Designing a minibinder for the phage regulator AlpA

How can a small protein grip a surface that is at once positively charged and partly greasy? The target, the phage transcriptional regulator AlpA from Spirochaetales, presents lysines beside a tyrosine, a histidine, aliphatic side chains and a glycine-rich loop. Lysine itself offers a choice, since its tip can pair with an acid while its stem can lie against hydrocarbon.

The target sequence: MEAVQKPLDVDGAAQFTGLKKSYLYKLIHLGKIPCYKPTGGKVFFTQADLETFIFRGRQSADYEIRNGMDTQLTRGVV

The starting binder, 92 residues long: SPSAEKVRKFLKEIAKEAKKAKSPKEAFKAMVELAKEFGLDGVAEILEDFDDVDDFKSLADVVKFVGEIAISIEGASELEPLVEAAVAEVNS

Computed backbone of the complex, before any changes:
């Protein structure tokens, strides 16, 4: 059984993510982020979906790229 | 409620105002002024803060964006059919 999460409205989402409310409305408009419109107008988010969005654009650090090359060379010595 | 009545009046006007504009960008600017005229200051504030005004694809895109923001901010979700009607009008 999953715990019930407190929904965040657009104000709460802006506070949580650091994104502007106008940008959040853009994301809703473009369908770029999951959201909930229980009554058809006012929009809510889960914290998990906001986290997923915020962290989706991960850029590897240089040491991670080198480690991946090292790991691949170790793993891929064929 | 009094805020829902403001949104209702606003939504009935946005398609007509959008159709007068020469571009989606000009329609958006007109929507900001219309929101102020109807006393929807919270809506106008959000729209004025919006950076990507040049990204709108059509008048309908502007009307949908502005209308959805208005019903969301003012809690007038029962007026969603008016947003859809406005979008349909600019697409006709």
């Amino acid at each position: 059984m999953e715990a019930v999460q407190k929904p965040l409205d657009v104000d709460g989402a802006a506070q949580f993510t650091g994104l502007k409310k106008s940008y959040l409305y853009k994301l809703i408009h473009l369908g770029k982020i999951p959201c909930y419109k229980p009554t058809g107008g006012k929009v809510f988010f889960t914290q998990a979906d906001l986290e997923t969005f915020i962290f989706r654009g991960r850029q590897s650090a240089d040491y991670e790229i080198r480690n991946g090359m090292d790991t691949q060379l170790t793993r891929g010595v064929v | 409620s009094p805020s829902a009545e403001k949104v209702r009046k606003f939504l009935k006007e946005i398609a007509k105002e959008a159709k007068k504009a020469k571009s989606p960008k000009e329609a958006f600017k007109a929507m900001v002024e219309l929101a102020k005229e109807f006393g929807l200051d919270g809506v106008a504030e959000i729209l004025e803060d919006f950076d990507d005004v040049d990204d709108f694809k059509s008048l309908a895109d502007v009307v949908k964006f502005v209308g959805e923001i208005a019903i969301s901010i003012e809690g007038a979700s029962e007026l969603e059919p008016l947003v859809e009607a406005a979008v349909a009008e600019v697409n006709s």

All structures and binding effects here are computed, not measured, and could be mistaken.

At the start, the binder's helix 3 and the following loop face target K20, K21, S22, Y25 and K26. Helix 4 crosses target Y25 and H29, and helix 5 reaches target T39. Each mutation is made in the binder, on the best design so far.

1. How does D49L+F65L look for binding? Result: Very poor; predicted binding deteriorates sharply. In the starting binder, D49 on helix 3 forms a salt bridge with target K20 and hydrogen-bonds to S22, while F65 on helix 4 rests against target Y25 and H29. Leucine supplies neither the charge nor the ring. The mutant cannot be placed reliably on the target, and either loss could be responsible.

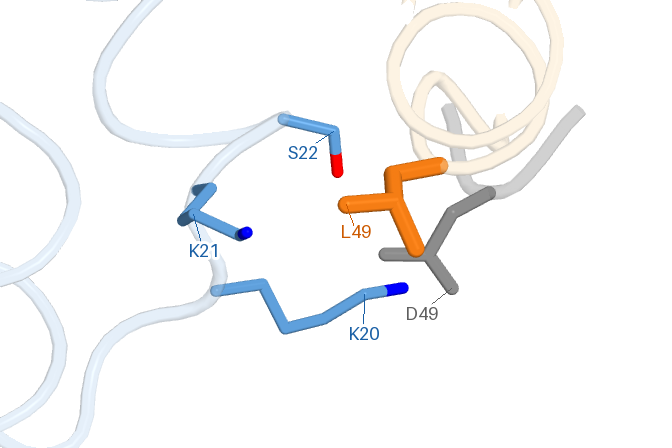
D49L near target K20, K21 and S22, with the mutant laid onto the earlier design's pose; in close-ups the old side chain is gray, the new one orange and the target blue. Only one of the repeated predictions is pictured each time, with dashes for its possible hydrogen bonds; the text follows the consensus of the predictions, so the two can differ.

2. How does D55I+E68M alter the way the binder recognises the target? Result: Predicted recognition improves greatly. Loop residue 55 gives up a salt bridge with target K26, and the isoleucine lies against K26 and L30. On helix 4, residue 68 loses its salt bridge with target K37, which the methionine only grazes, along with G40. Covering nonpolar surface may be worth more here than exposed ion pairs, though neither mutation is tested alone. Both are carried forward.

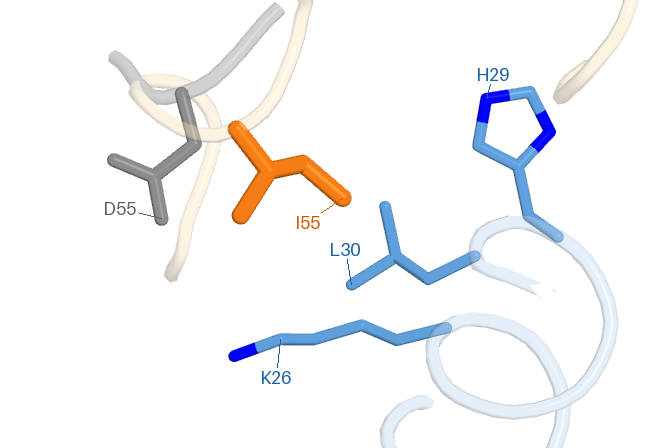
D55I beside target K26, H29 and L30.

3. Would F50V bind the target better or worse than the best design so far? Result: Far worse, by prediction. The binder's F50, in the loop, sits against target S22 and K26, and the shorter valine hardly reaches them. Binder D52 also loses its hold on target K26, and I55 leaves L30, suggesting that a large side chain at 50 seats the whole loop.

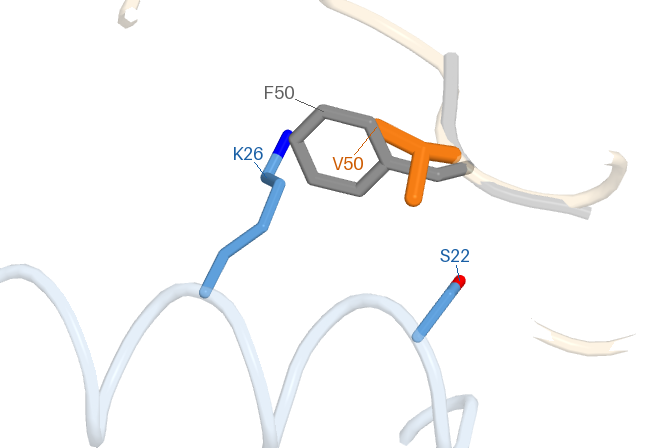
F50V with target S22 and K26.

4. Does S77D affect how the binder binds the target? Result: It seems to: predicted binding improves. The serine on helix 5 simply touches target T39. Aspartate hydrogen-bonds to T39 and to the backbone of G41 and K42, fitting closely along that loop. A carboxylate is a natural partner for exposed backbone NH groups, which may contribute to the gain. S77D is kept.

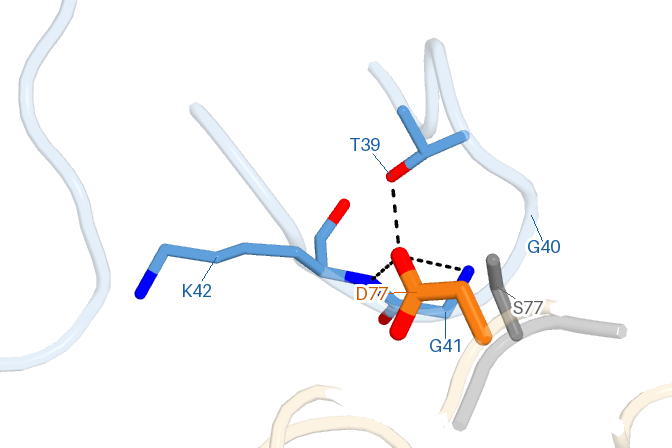
S77D at the target loop of T39, G40, G41 and K42.

5. How does S72N+I73E look for binding? Result: Promising; predicted binding improves. Both positions are on helix 4. Serine 72 hydrogen-bonds to the backbone of target G41; asparagine keeps that bond, adds the V43 backbone, and nestles against Y25, K42 and V43. Isoleucine 73 only brushes target Y25, whereas glutamate hydrogen-bonds to it and forms a salt bridge with K21, despite the like charge of target D11 nearby. Binder M68 also settles onto target Y25 and I28. The gain belongs to the pair, and both stay.

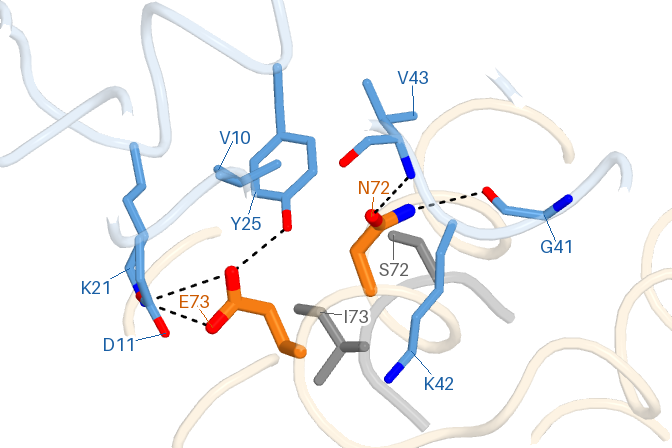
S72N and I73E among target V10, D11, K21, Y25, G41, K42 and V43.

6. How does F50L+D52Q alter recognition of the target? Result: Predicted recognition is essentially unchanged. In the binder's loop, leucine 50 keeps contact with target K26 but not S22. Glutamine 52 replaces a salt bridge to K26 with a hydrogen bond, and binder D51 takes over the charge pairing. Leucine, reaching further than valine, may be large enough, with the neighbouring acid compensating at 52. Neither mutation is kept.

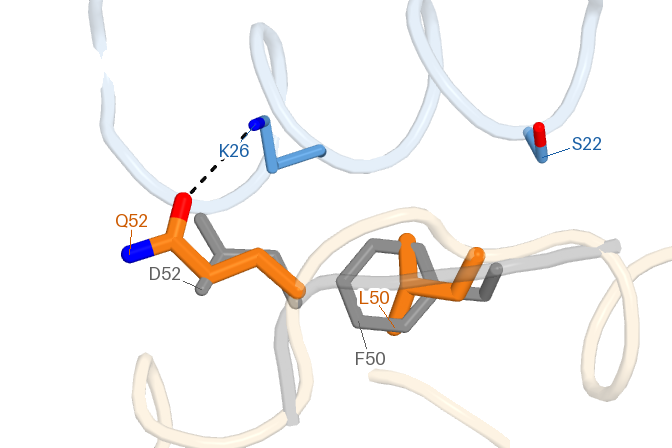
F50L and D52Q facing target S22 and K26.

7. Would F50Y bind better or worse than the best design so far? Result: Worse, in the prediction. Tyrosine lies against target S22 and K26 just as phenylalanine does, and the only contact lost is a distant one, between binder D77 and target T39. The contacts do not explain the drop; perhaps the added hydroxyl is costly to bury. F50 stays.

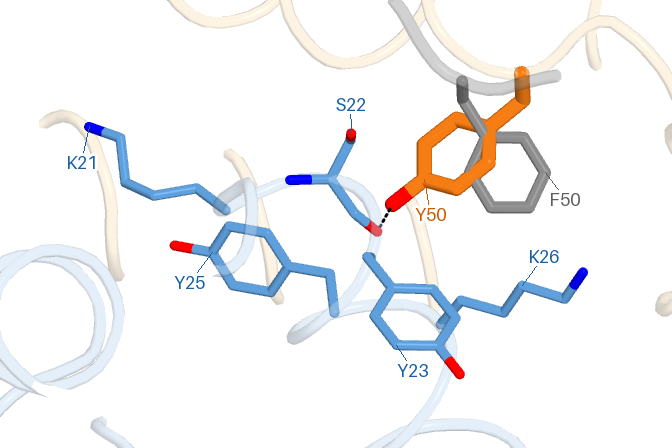
F50Y amid target K21, S22, Y23, Y25 and K26.

8. Does E80A affect binding to the target? Result: It doesn't appear to; predicted binding is about the same. Glutamate 80 on helix 5 leans on target G40 and G41 without forming a salt bridge, and alanine merely skims them and T39. This contact seems to contribute little. The mutation is not adopted.

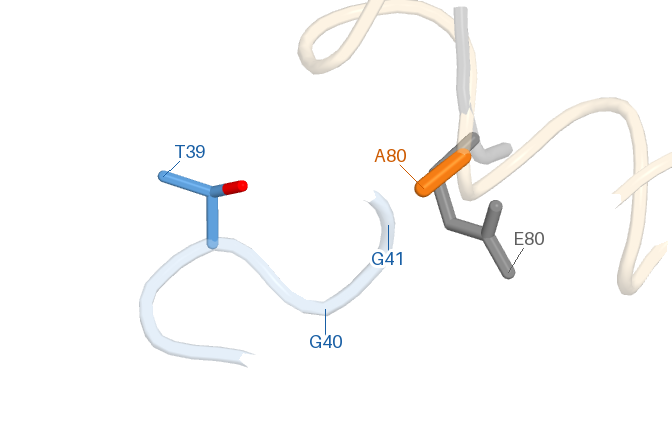
E80A next to target T39, G40 and G41.

9. How does F65E+E73D look for binding? Result: Very poor; binding is expected to deteriorate markedly. On helix 4, glutamate 65 hydrogen-bonds to target H29 but loses the phenylalanine's contact with Y25. The shorter aspartate 73 keeps the salt bridge to target K21 yet also lets go of Y25, and binder M68 slips off Y25 and I28. Uncovering the tyrosine is a likely cause, though the blame cannot be divided. The pair is dropped.

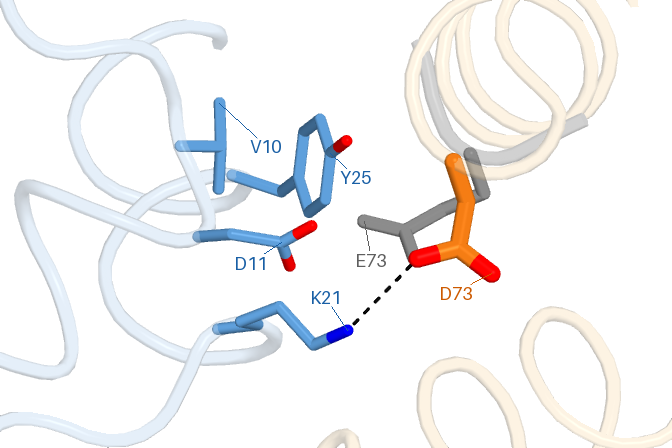
E73D with target V10, D11, K21 and Y25.

10. How does E13Q+E84K alter recognition? Result: Recognition is predicted to stay about the same. These binder positions, on helices 1 and 5, make no lasting contact with the target before or after. Binder D77 loses its hydrogen bonds to target T39 and K42 without evident cost, hinting that they are dispensable. Neither mutation is retained.

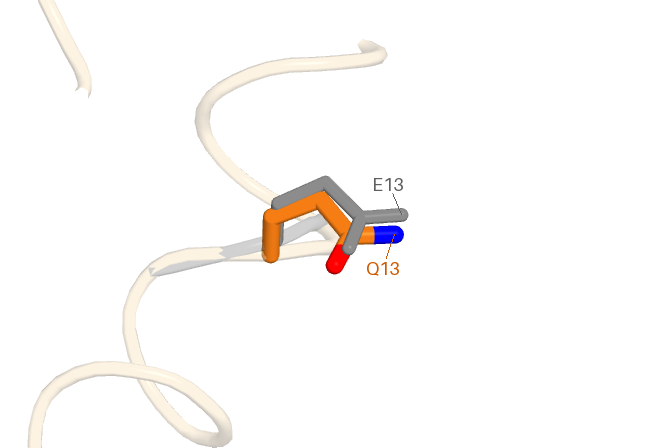
E13Q, with no target residue close enough to be drawn.

11. Would D61I+I69Y bind better or worse than the best design so far? Result: Much worse, as modelled. On the binder's helix 4, D61 hydrogen-bonds to target H29 and I69 sits against Y25. Isoleucine cannot make that bond, and a tyrosine at 69 may crowd the target's ring. With no trustworthy arrangement of the complex, these remain guesses. The mutant is set aside.

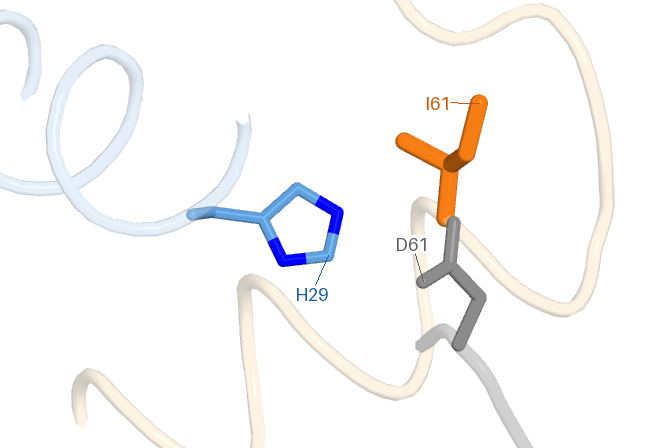
D61I beside target H29.

12. Does D77A affect how the binder holds the target? Result: Apparently not; predicted binding is about level. Alanine on helix 5 loses the aspartate's hydrogen bonds to target T39 and K42 but still touches G41 and K42. So although S77D helps in mutant 4, its bonds seem unnecessary in a design that now carries N72 and E73. A close fit to the loop may be enough. D77 is kept.

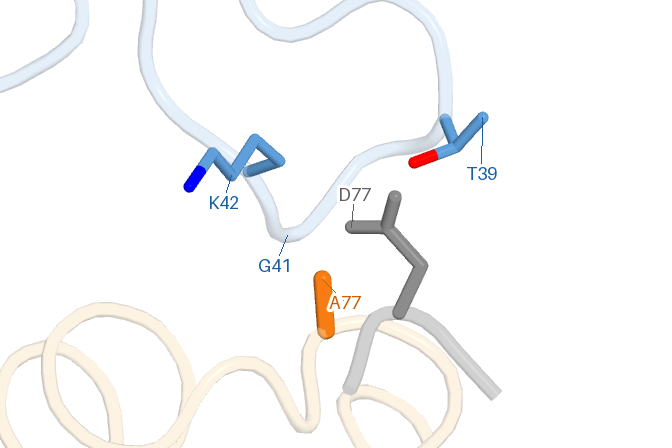
D77A against target T39, G41 and K42.

13. How does D49E+I71M look for binding? Result: Poor; predicted binding deteriorates. Glutamate 49 on helix 3 still hydrogen-bonds to target S22 and touches K20, but the salt bridge is gone. Methionine 71 on helix 4 meets target G41 much as isoleucine does. The longer acid may misplace its charge, although I71M and the loss of binder D77's contact with target K42 could also matter. Neither mutation is kept.

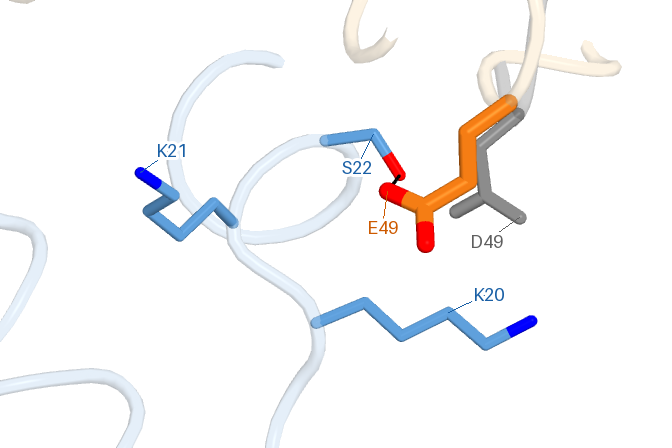
D49E near target K20, K21 and S22.

14. How does D52Y alter recognition? Result: Predicted recognition worsens. The loop aspartate lies against target K26 and pairs with its charge, whereas tyrosine finds no stable partner. New contacts from binder I55 and F56 to target H29 evidently do not compensate. Since glutamine is tolerated alongside F50L, the need may be for a polar group that reaches K26, charged or not. D52 stays.

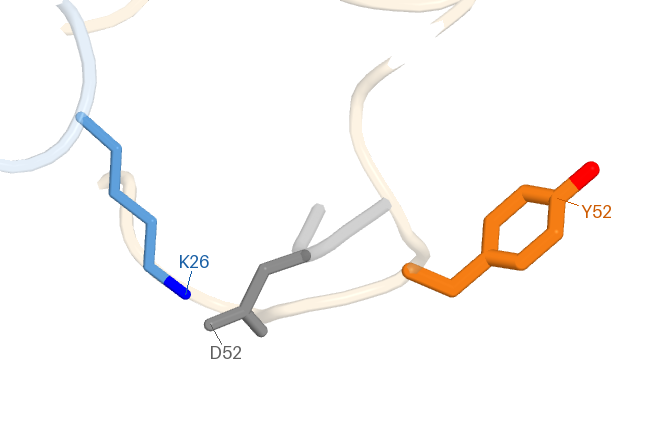
D52Y with target K26.

15. Would D49S+D52E bind better or worse than the best design so far? Result: Worse, according to the prediction. Serine 49 retains the hydrogen bond to target S22 but cannot form the salt bridge with K20. Glutamate 52 preserves the salt bridge to target K26 while lying less snugly against it. Binder I46 and F50 also lose contact with target K21 and S22, respectively. Either mutation could loosen this end of the interface, and both are discarded.

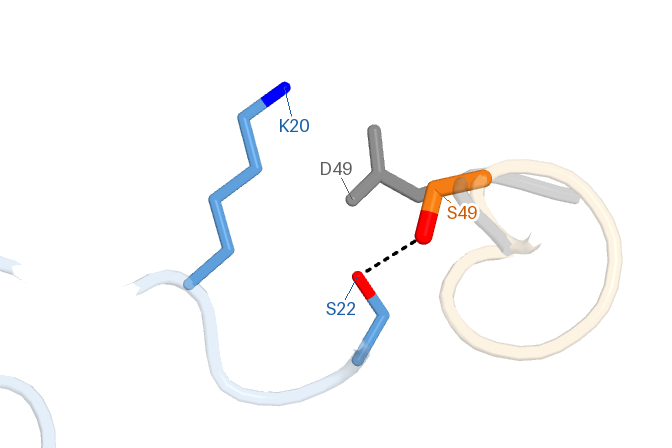
D49S beside target K20 and S22.

16. Does I69R+N72M affect binding? Result: It seems to: predicted binding weakens severely, and no dependable binding position emerges. On helix 4, arginine replaces the compact isoleucine that meets target Y25, bringing positive charge toward a lysine-rich face. Methionine cannot reproduce asparagine 72's hydrogen bonds to the backbone of target G41 and V43. Either could be damaging, and neither goes forward.

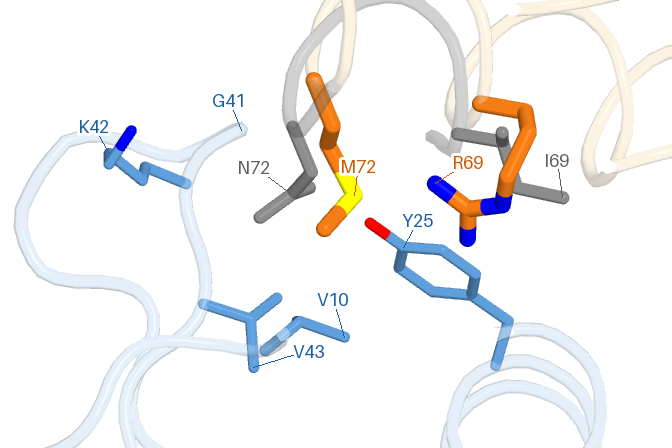
I69R and N72M around target V10, Y25, G41, K42 and V43.

17. How does D49I+I55A look for binding? Result: Very poor; computed binding falls steeply. Isoleucine 49 touches target S22 but loses the hydrogen bond to it and the salt bridge to K20. Alanine 55 appears too short to reach target K26 and L30. A polar anchor and a nonpolar one vanish together, so their shares are unknown. The mutant is rejected.

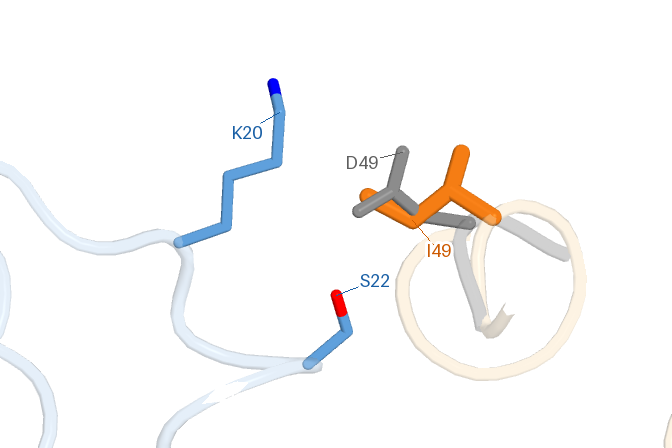
D49I facing target K20 and S22.

The best design overall is mutant 5, which carries D55I+E68M+S72N+I73E+S77D. It is predicted to bind far better than the starting binder, and its interface is modelled with confidence.

Its sequence: SPSAEKVRKFLKEIAKEAKKAKSPKEAFKAMVELAKEFGLDGVAEILEDFDDVDIFKSLADVVKFVGMIAINEEGADELEPLVEAAVAEVNS

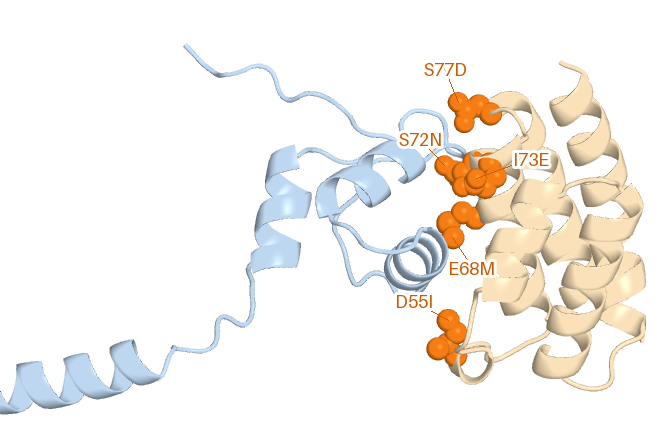
The whole final complex, with the target pale blue, the binder pale orange and the side chains that differ from the start as orange spheres.

What does this target want from a binder? The predictions favor a nonpolar cover over target Y25, supplied by binder I46, F65, M68 and I69, with polar partners around it. Among those, they favor an asparagine at 72 for the target's loop backbone, a glutamate at 73 long enough to reach both K21 and Y25, and aspartates at 49 for K20 and S22 and at 61 for H29. These preferences rest on paired mutations or contacts alone, so each is tentative.

Around target K26, the predictions favor a large nonpolar side chain at binder position 50, a modest polar one at 52, and an isoleucine at 55 that extends to target L30. Position 77 takes aspartate or alanine, while 80 and the outlying 13 and 84 seem permissive.

The clearest things to avoid are valine or tyrosine at 50 and tyrosine at 52. Every mutant that replaces D49, F65 or I69 also fares worse in the predictions, though always with a second mutation. More acid is no general answer to this basic surface: the predictions favor it where it meets a specific partner without leaving the target's nonpolar patch uncovered.